# Tuning a nanobody against an MmcQ/YjbR family protein

The target was an MmcQ/YjbR family DNA-binding protein from Weiservirinae, possibly a single domain of it.

Target sequence: MSSFTANDRVAQTILDQIGVPTLMRLGAHKVTRYLDAVTFNVKLAMPGQSRGRIMLAKVTLTPADTYNVSIGYLQRKTLDWVSLTDAEGVYVDSMVEIFRRHAKLA

Starting nanobody (VHH): QVQLQESGGGLVQAGGSLRLSCAASGITETPDQEAWYRQTPGKQRERIAIILFPSFIAYVDSVKGRFTISRDDAKNTMYLQMNSLIPEDTAVYYCNLGWNRNGKSEEFWGRGTQVTVSS

The site combined strands, bearing target residues such as Tyr34, Leu56, Lys58, Leu74 and Trp81, with loops that included Phe4, Lys30 and Pro63. Numbering runs sequentially along each chain, without an antibody scheme.

All structures and outcomes here were computed, and none was confirmed by experiment. Each mutant was built on and compared with the baseline, the best design up to that point. The starting nanobody could not be placed reliably on the target.

## 1. D32Y, F53Y and P54M

D32Y in CDR1, with F53Y and P54M in CDR2, yielded a binder predicted to grip the target less firmly than the baseline. The changes removed a negative charge, added a ring hydroxyl and freed the backbone from a proline. With neither design reliably placed, contacts could not explain the decline.

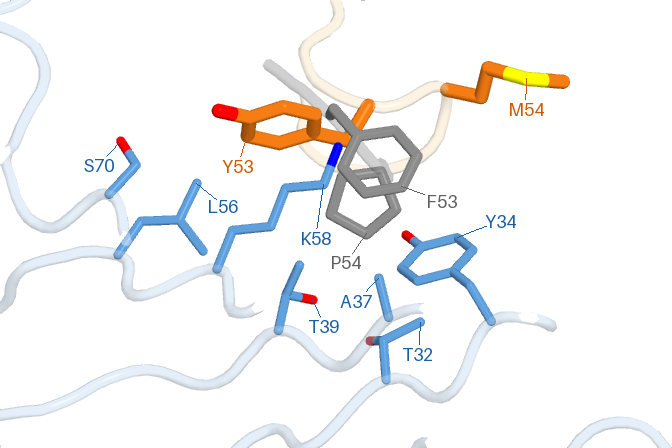
F53Y and P54M near target Thr32, Tyr34 and Lys58, with old side chains gray, new ones orange and target residues blue. These views use one predicted model apiece and draw its polar contacts as dashes; some don't hold up in repeat predictions, and the text doesn't count them.

## 2. F53L and S55Y

With F53L and S55Y, predicted affinity was lower than the baseline's. CDR2 lost an aromatic ring at one position and gained one nearby, but the binding geometry stayed uncertain.

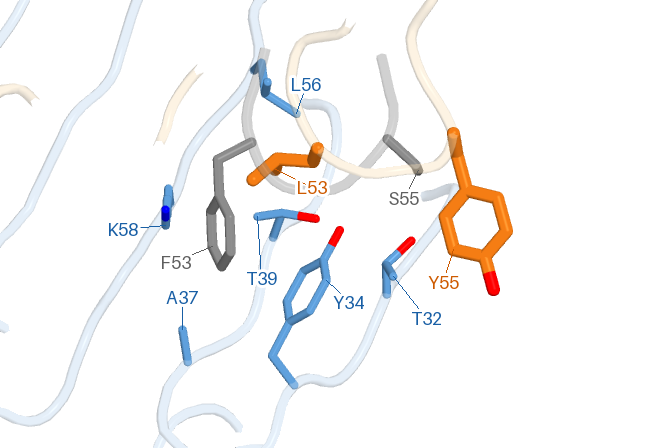
F53L and S55Y with target Thr32, Tyr34, Thr39 and Leu56.

## 3. L52D, F56S and Y59D

The modelled interaction of the L52D, F56S and Y59D mutant lost strength against the baseline. Three large CDR2 side chains became small and polar. Less surface to bury was a possible cause, though no trustworthy pose supported it.

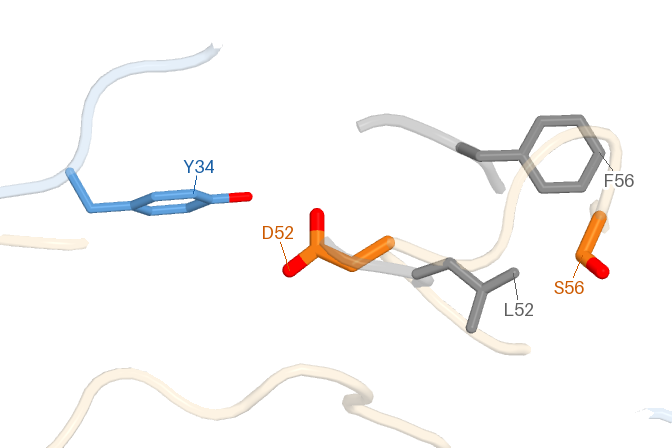
L52D and F56S near target Tyr34, with the old binder laid onto the new pose.

## 4. L52F

L52F gave a binder expected to hold the target less firmly than the baseline. This lone change kept CDR2 position 52 hydrophobic, so size or shape may have mattered, but the pose remained unresolved.

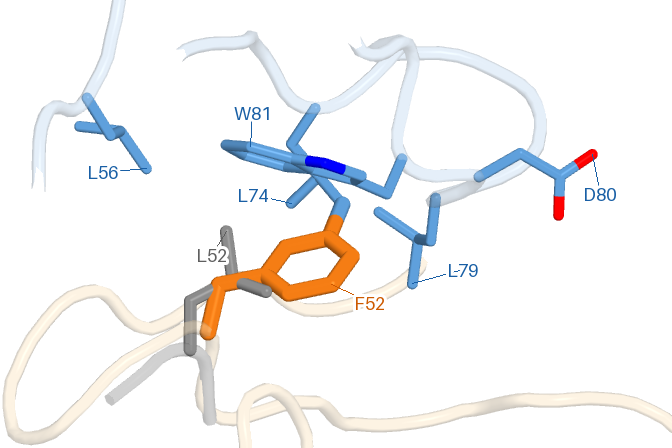
L52F with target Leu56, Leu74, Leu79 and Trp81.

## 5. I50W and P54V

For I50W with P54V, affinity seemed lower than the baseline's in the prediction. CDR2 gained a bulky indole and a branched valine. No dependable contacts showed which was responsible.

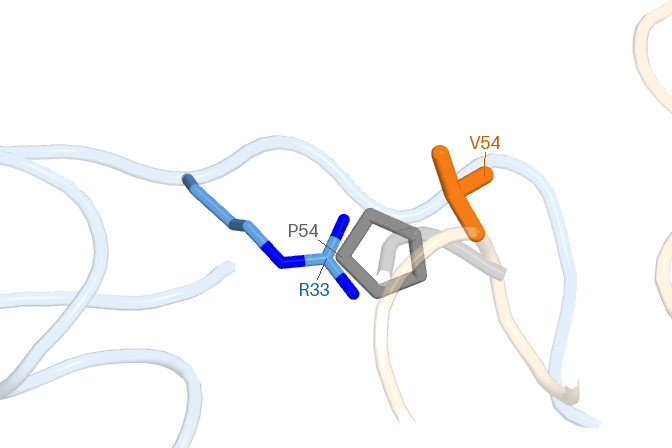
P54V near target Arg33, with the old binder laid onto the new pose.

## 6. F56M, R101K and G103H

The F56M, R101K and G103H mutant roughly kept the baseline's predicted interaction strength. CDR2 position 56 stayed hydrophobic, and CDR3 kept a positive charge while gaining a histidine. Placement was still uncertain, and the baseline stood.

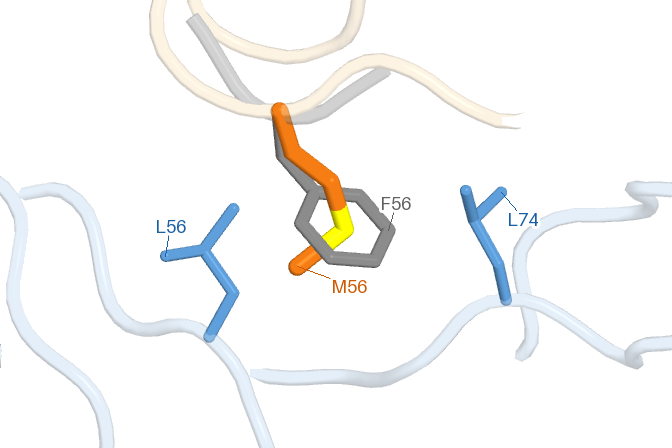
F56M with target Leu56 and Leu74.

## 7. G103E

G103E yielded a binder predicted to grip about as firmly as the baseline. Replacing a flexible CDR3 glycine with an acid neither helped appreciably nor settled the pose, and the change was not kept.

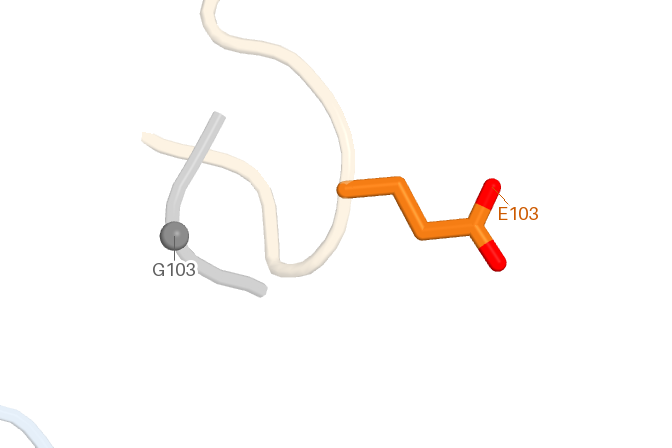
G103E, with the old binder laid onto the new pose and no target residue close enough to draw.

## 8. F53I and S55I

With F53I and S55I, computed affinity fell below the baseline's. Isoleucine branches close to the backbone and may have constrained CDR2, although no credible complex was available to check this.

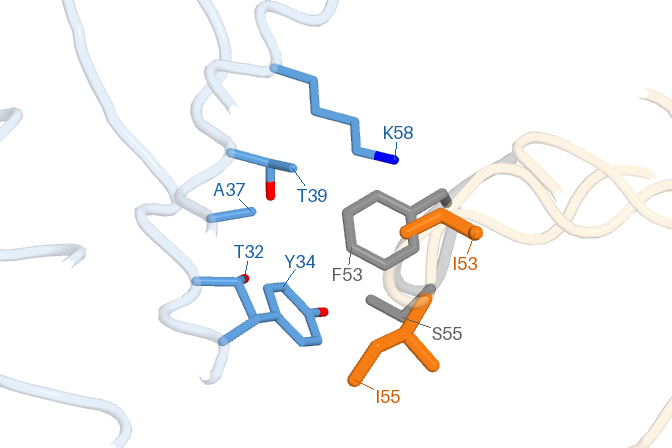
F53I and S55I with target Thr32, Tyr34, Thr39 and Lys58.

## 9. L52E and K104T

The L52E and K104T mutant's modelled interaction was weaker than the baseline's. An acid in CDR2 and the loss of a CDR3 lysine both made the binder more negative. The uncertain pose left their effects unexplained.

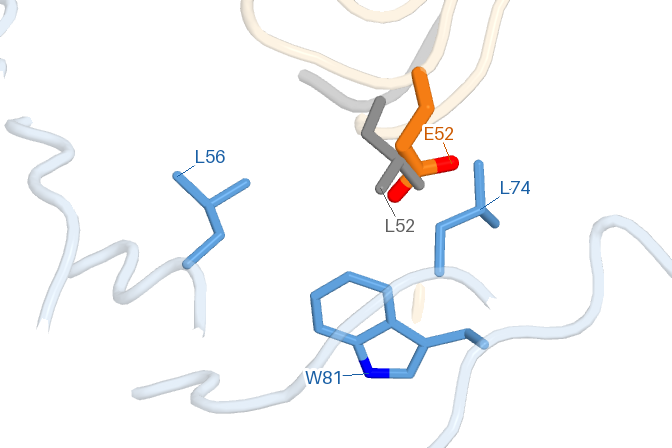
L52E with target Leu56, Leu74 and Trp81.

## 10. L52D and F53Y

L52D with F53Y gave a looser predicted grip than the baseline. Both changes made CDR2 more polar, and the binder found no definite position. Every mutant so far that replaced Leu52 or Phe53 had fared worse, suggesting that these hydrophobic residues were useful.

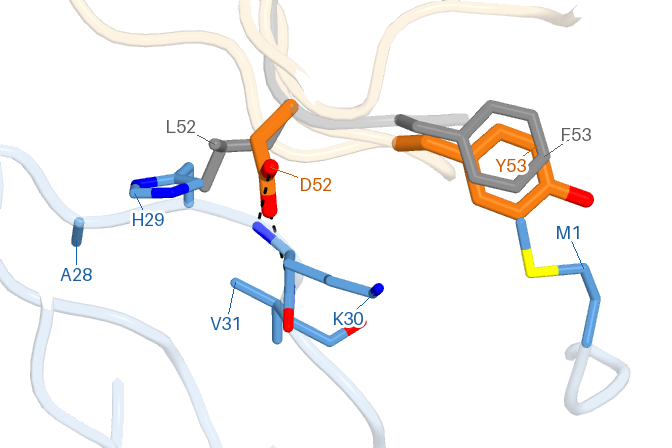
L52D and F53Y near target His29, Lys30 and Val31, with the old binder laid onto the new pose.

## 11. D32W, A58F and N102H

For D32W, A58F and N102H, expected affinity was lower than the baseline's. Each CDR received an aromatic ring. Rings can bury much surface when they fit, but no convincing interface emerged.

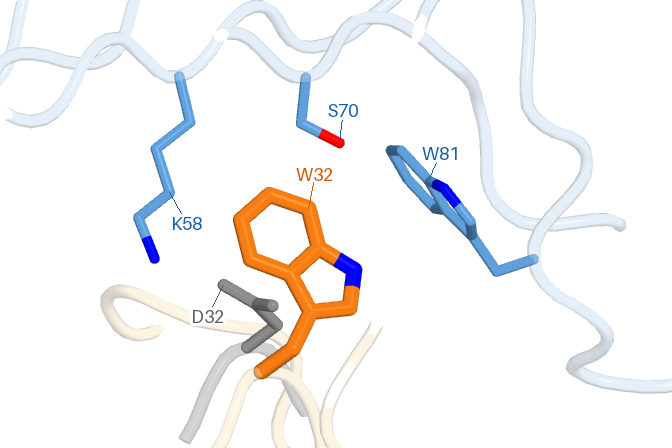
D32W with target Lys58, Ser70 and Trp81.

## 12. D32E and I50P

The D32E and I50P mutant lost predicted strength against the baseline. The CDR1 change preserved a charge, whereas proline removed a backbone hydrogen-bond donor at the start of CDR2. Proline seemed the likelier disruption, but neither change was isolated and the pose was unreliable.

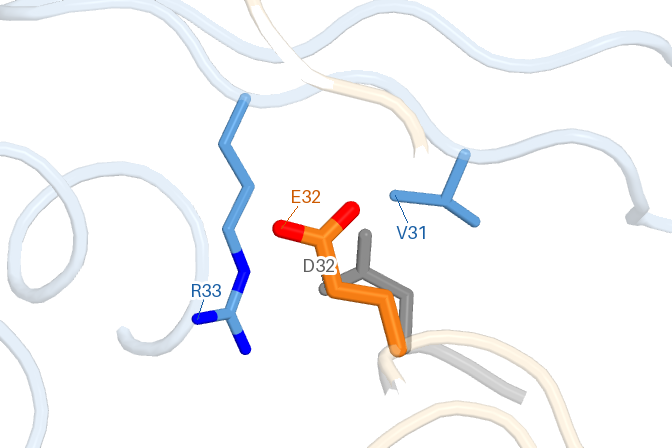
D32E near target Val31 and Arg33, with the old binder laid onto the new pose.

## 13. D32Y

D32Y yielded a binder modelled to grip less firmly than the baseline. Even without a settled pose, this lone change suggested that CDR1 position 32 preferred a small acid to a large neutral ring.

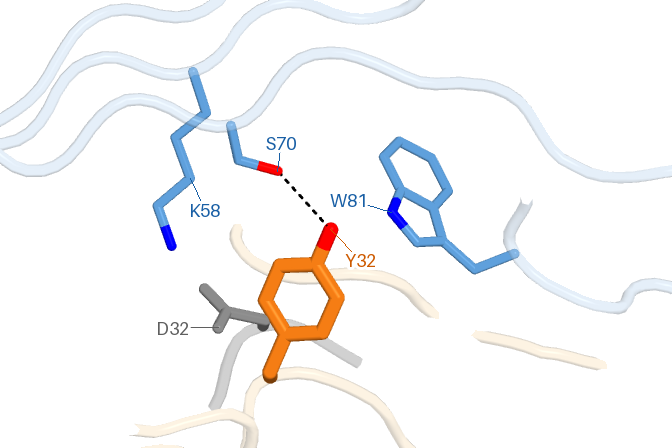
D32Y with target Lys58, Ser70 and Trp81.

## 14. P54R

With P54R, predicted affinity was far higher than the baseline's. The previously unplaced binder now adopted a well-defined pose, with Arg54 of CDR2 lying against target Tyr34.

Arginine's long chain and flat, charged tip suit an aromatic face. Losing proline may also have relaxed the loop, but methionine and valine had brought no gain here when accompanied by other changes. P54R was carried into the new baseline.

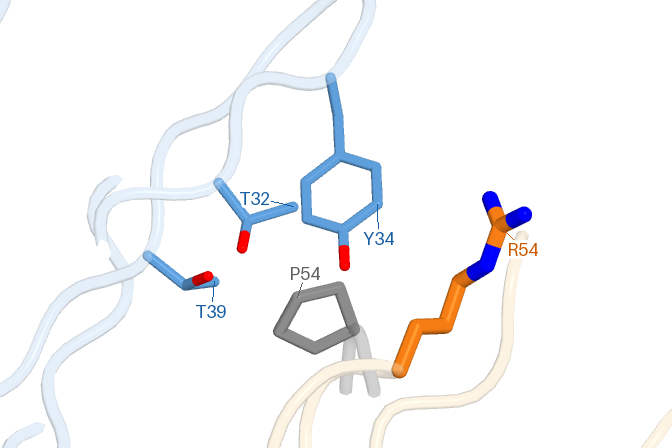
P54R with target Thr32, Tyr34 and Thr39.

## 15. F56T and N100T

The F56T and N100T mutant gained modelled strength over the baseline. In CDR2, Phe56 had rested on target Phe40, Asn41 and Leu56, and the smaller Thr56 kept only Leu56. In CDR3, Asn100 had merely grazed target Trp81 and Glu88, whereas Thr100 sat against Trp81 and hydrogen-bonded to Ser70. Threonine's methyl and hydroxyl suited that mixed surface.

Binder Arg101 also gained packing and a salt bridge with target Glu88, while binder Asn102 moved its packing from Glu88 to Asp86. A better-seated CDR3 may have outweighed the lost ring, though the two changes were not separated. Both were kept.

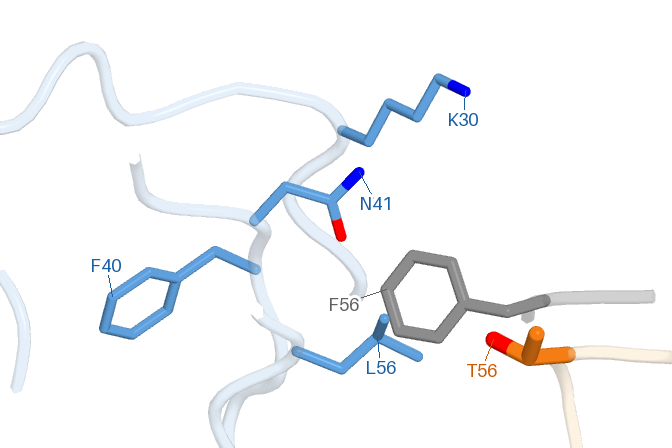
F56T with target Lys30, Phe40, Asn41 and Leu56.

## 16. T30D and A58S

T30D with A58S gave a firmer predicted grip than the baseline. CDR1 position 30 had no consistent target contact before or after, and CDR2 position 58 only brushed target Leu74 and Leu79 as either alanine or serine. Binder Ser55 even lost a hydrogen bond to target Tyr34. The contacts did not explain the gain, but both changes entered the baseline.

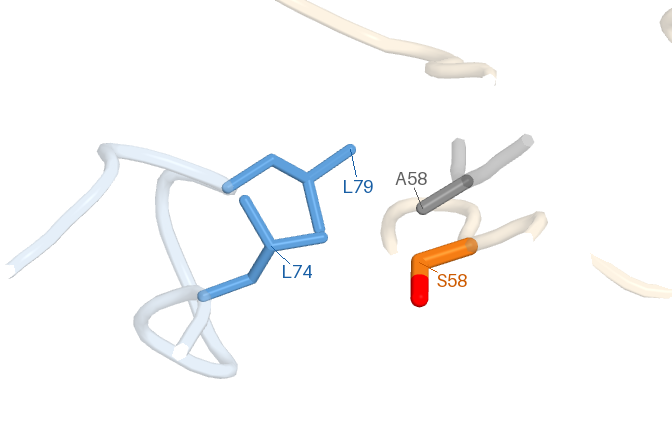
A58S with target Leu74 and Leu79.

## 17. D32E, S58Q and N102G

For D32E, S58Q and N102G, computed affinity was higher than the baseline's, and the pose shifted. In CDR1, Glu32 preserved Asp32's salt bridge to target Lys58 and also leaned on Tyr34, plausibly through its extra methylene. In CDR2, Gln58 rested against target Leu74, which the shorter serine had only skimmed. In CDR3, Asn102 had hydrogen-bonded to target Asp86 and Glu88 and lain against Asp86, whereas Gly102 only grazed Asp36 and Pro63.

Elsewhere, binder Ile27 met target Phe4, and binder Glu29 settled against Tyr34 and hydrogen-bonded to the Leu35 backbone. Binder Phe53 lost its backbone hydrogen bond to Tyr34 and its contact with Trp81, and Thr100 lost its bond to Ser70. The interface appeared to trade CDR3 contacts for CDR1 contacts. All three changes were kept, with the credit undivided.

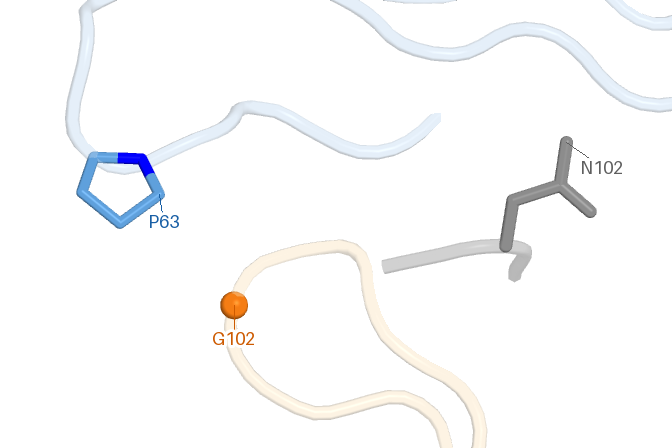
N102G near target Pro63, with the old binder laid onto the new pose.

## 18. E29Y and S55T

The E29Y and S55T mutant roughly matched the baseline's predicted strength. In CDR1, Tyr29 made no lasting contact, giving up Glu29's packing against target Tyr34 and Leu35 and its hydrogen bond to the Leu35 backbone. In CDR2, Thr55 lay against target Lys30 as serine had.

Binder Ile27 lost target Phe4, but binder Asp30 gained Tyr34 and Arg54 gained Thr32, perhaps offsetting the losses. Neither change was kept.

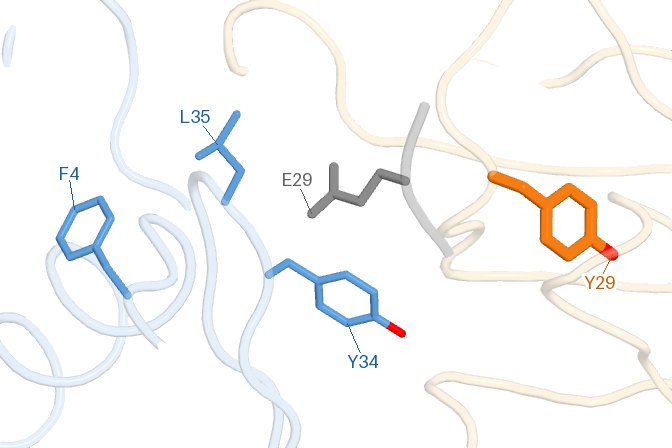
E29Y with target Phe4, Tyr34 and Leu35.

## 19. E29L, E32W and Q58F

E29L, E32W and Q58F yielded a binder predicted to grip far less firmly than the baseline, and it could no longer be placed reliably. Hydrophobic side chains had replaced Glu29, Glu32 and Gln58, which had engaged target Tyr34, Leu35, Lys58 and Leu74.

Losing the salt bridge to Lys58 was a plausible cause, since every mutant with a ring at binder position 32 had fared worse, while Glu29 had been replaced once without net cost. Crowding by Phe58 could also have contributed. The baseline stood.

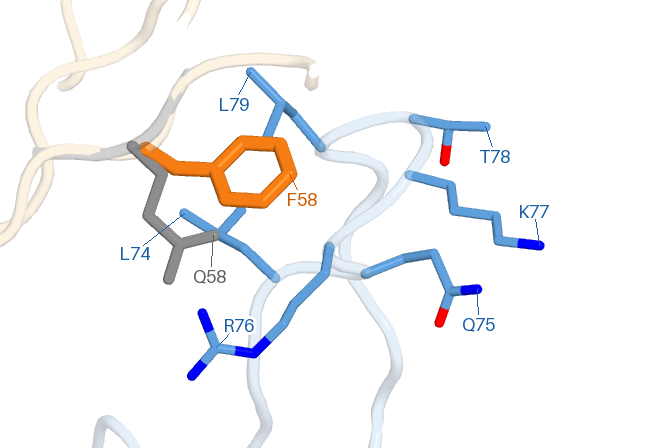
Q58F near target Leu74, Arg76 and Leu79, with the mutant laid onto the earlier design's pose.

## The resulting design

The best design was mutant 17, carrying T30D, D32E, P54R, F56T, A58Q, N100T and N102G relative to the start. Its predicted binding was far stronger than the start's, with a confidently modelled interface.

Final sequence: QVQLQESGGGLVQAGGSLRLSCAASGITEDPEQEAWYRQTPGKQRERIAIILFRSTIQYVDSVKGRFTISRDDAKNTMYLQMNSLIPEDTAVYYCNLGWTRGGKSEEFWGRGTQVTVSS

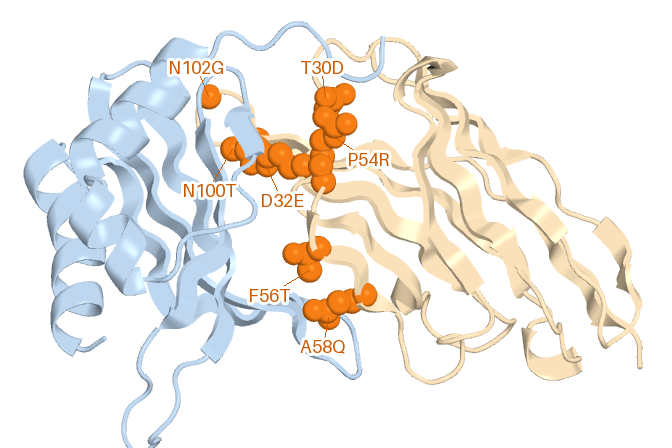
The whole final complex, with the target pale blue, the binder pale orange and side chains that differ from the start as orange spheres.

## What this target wants from a binder

The predictions favored hydrophobic CDR2 residues over the target's strands. Binder Leu52 covered target Leu56, Leu74 and Trp81, while Phe53 lay across Thr39, Leu56 and Lys58 and hydrogen-bonded through its backbone to Thr32. Binder Ile50 and Gln58 met Leu74, a small Thr56 sufficed against Leu56, and framework Arg47 and Val60 reached Leu79.

They also favored polar partners for target Lys58: an acid at binder position 32, with a hydrogen bond from Thr100. CDR1 surrounded target Tyr34 with Glu29, Pro31 and Glu32, and touched Phe4 with Ile27 and Asp30. Arginine at binder position 54 gave the only gain traceable to a single change, although it had no steady contact in the final model and may have acted through loop shape.

The predictions disfavored rings at binder position 32 and phenylalanine at 52. Acids at 52 and replacements of Ile50 or Phe53 also accompanied weaker predicted binding, though only in combination with other changes.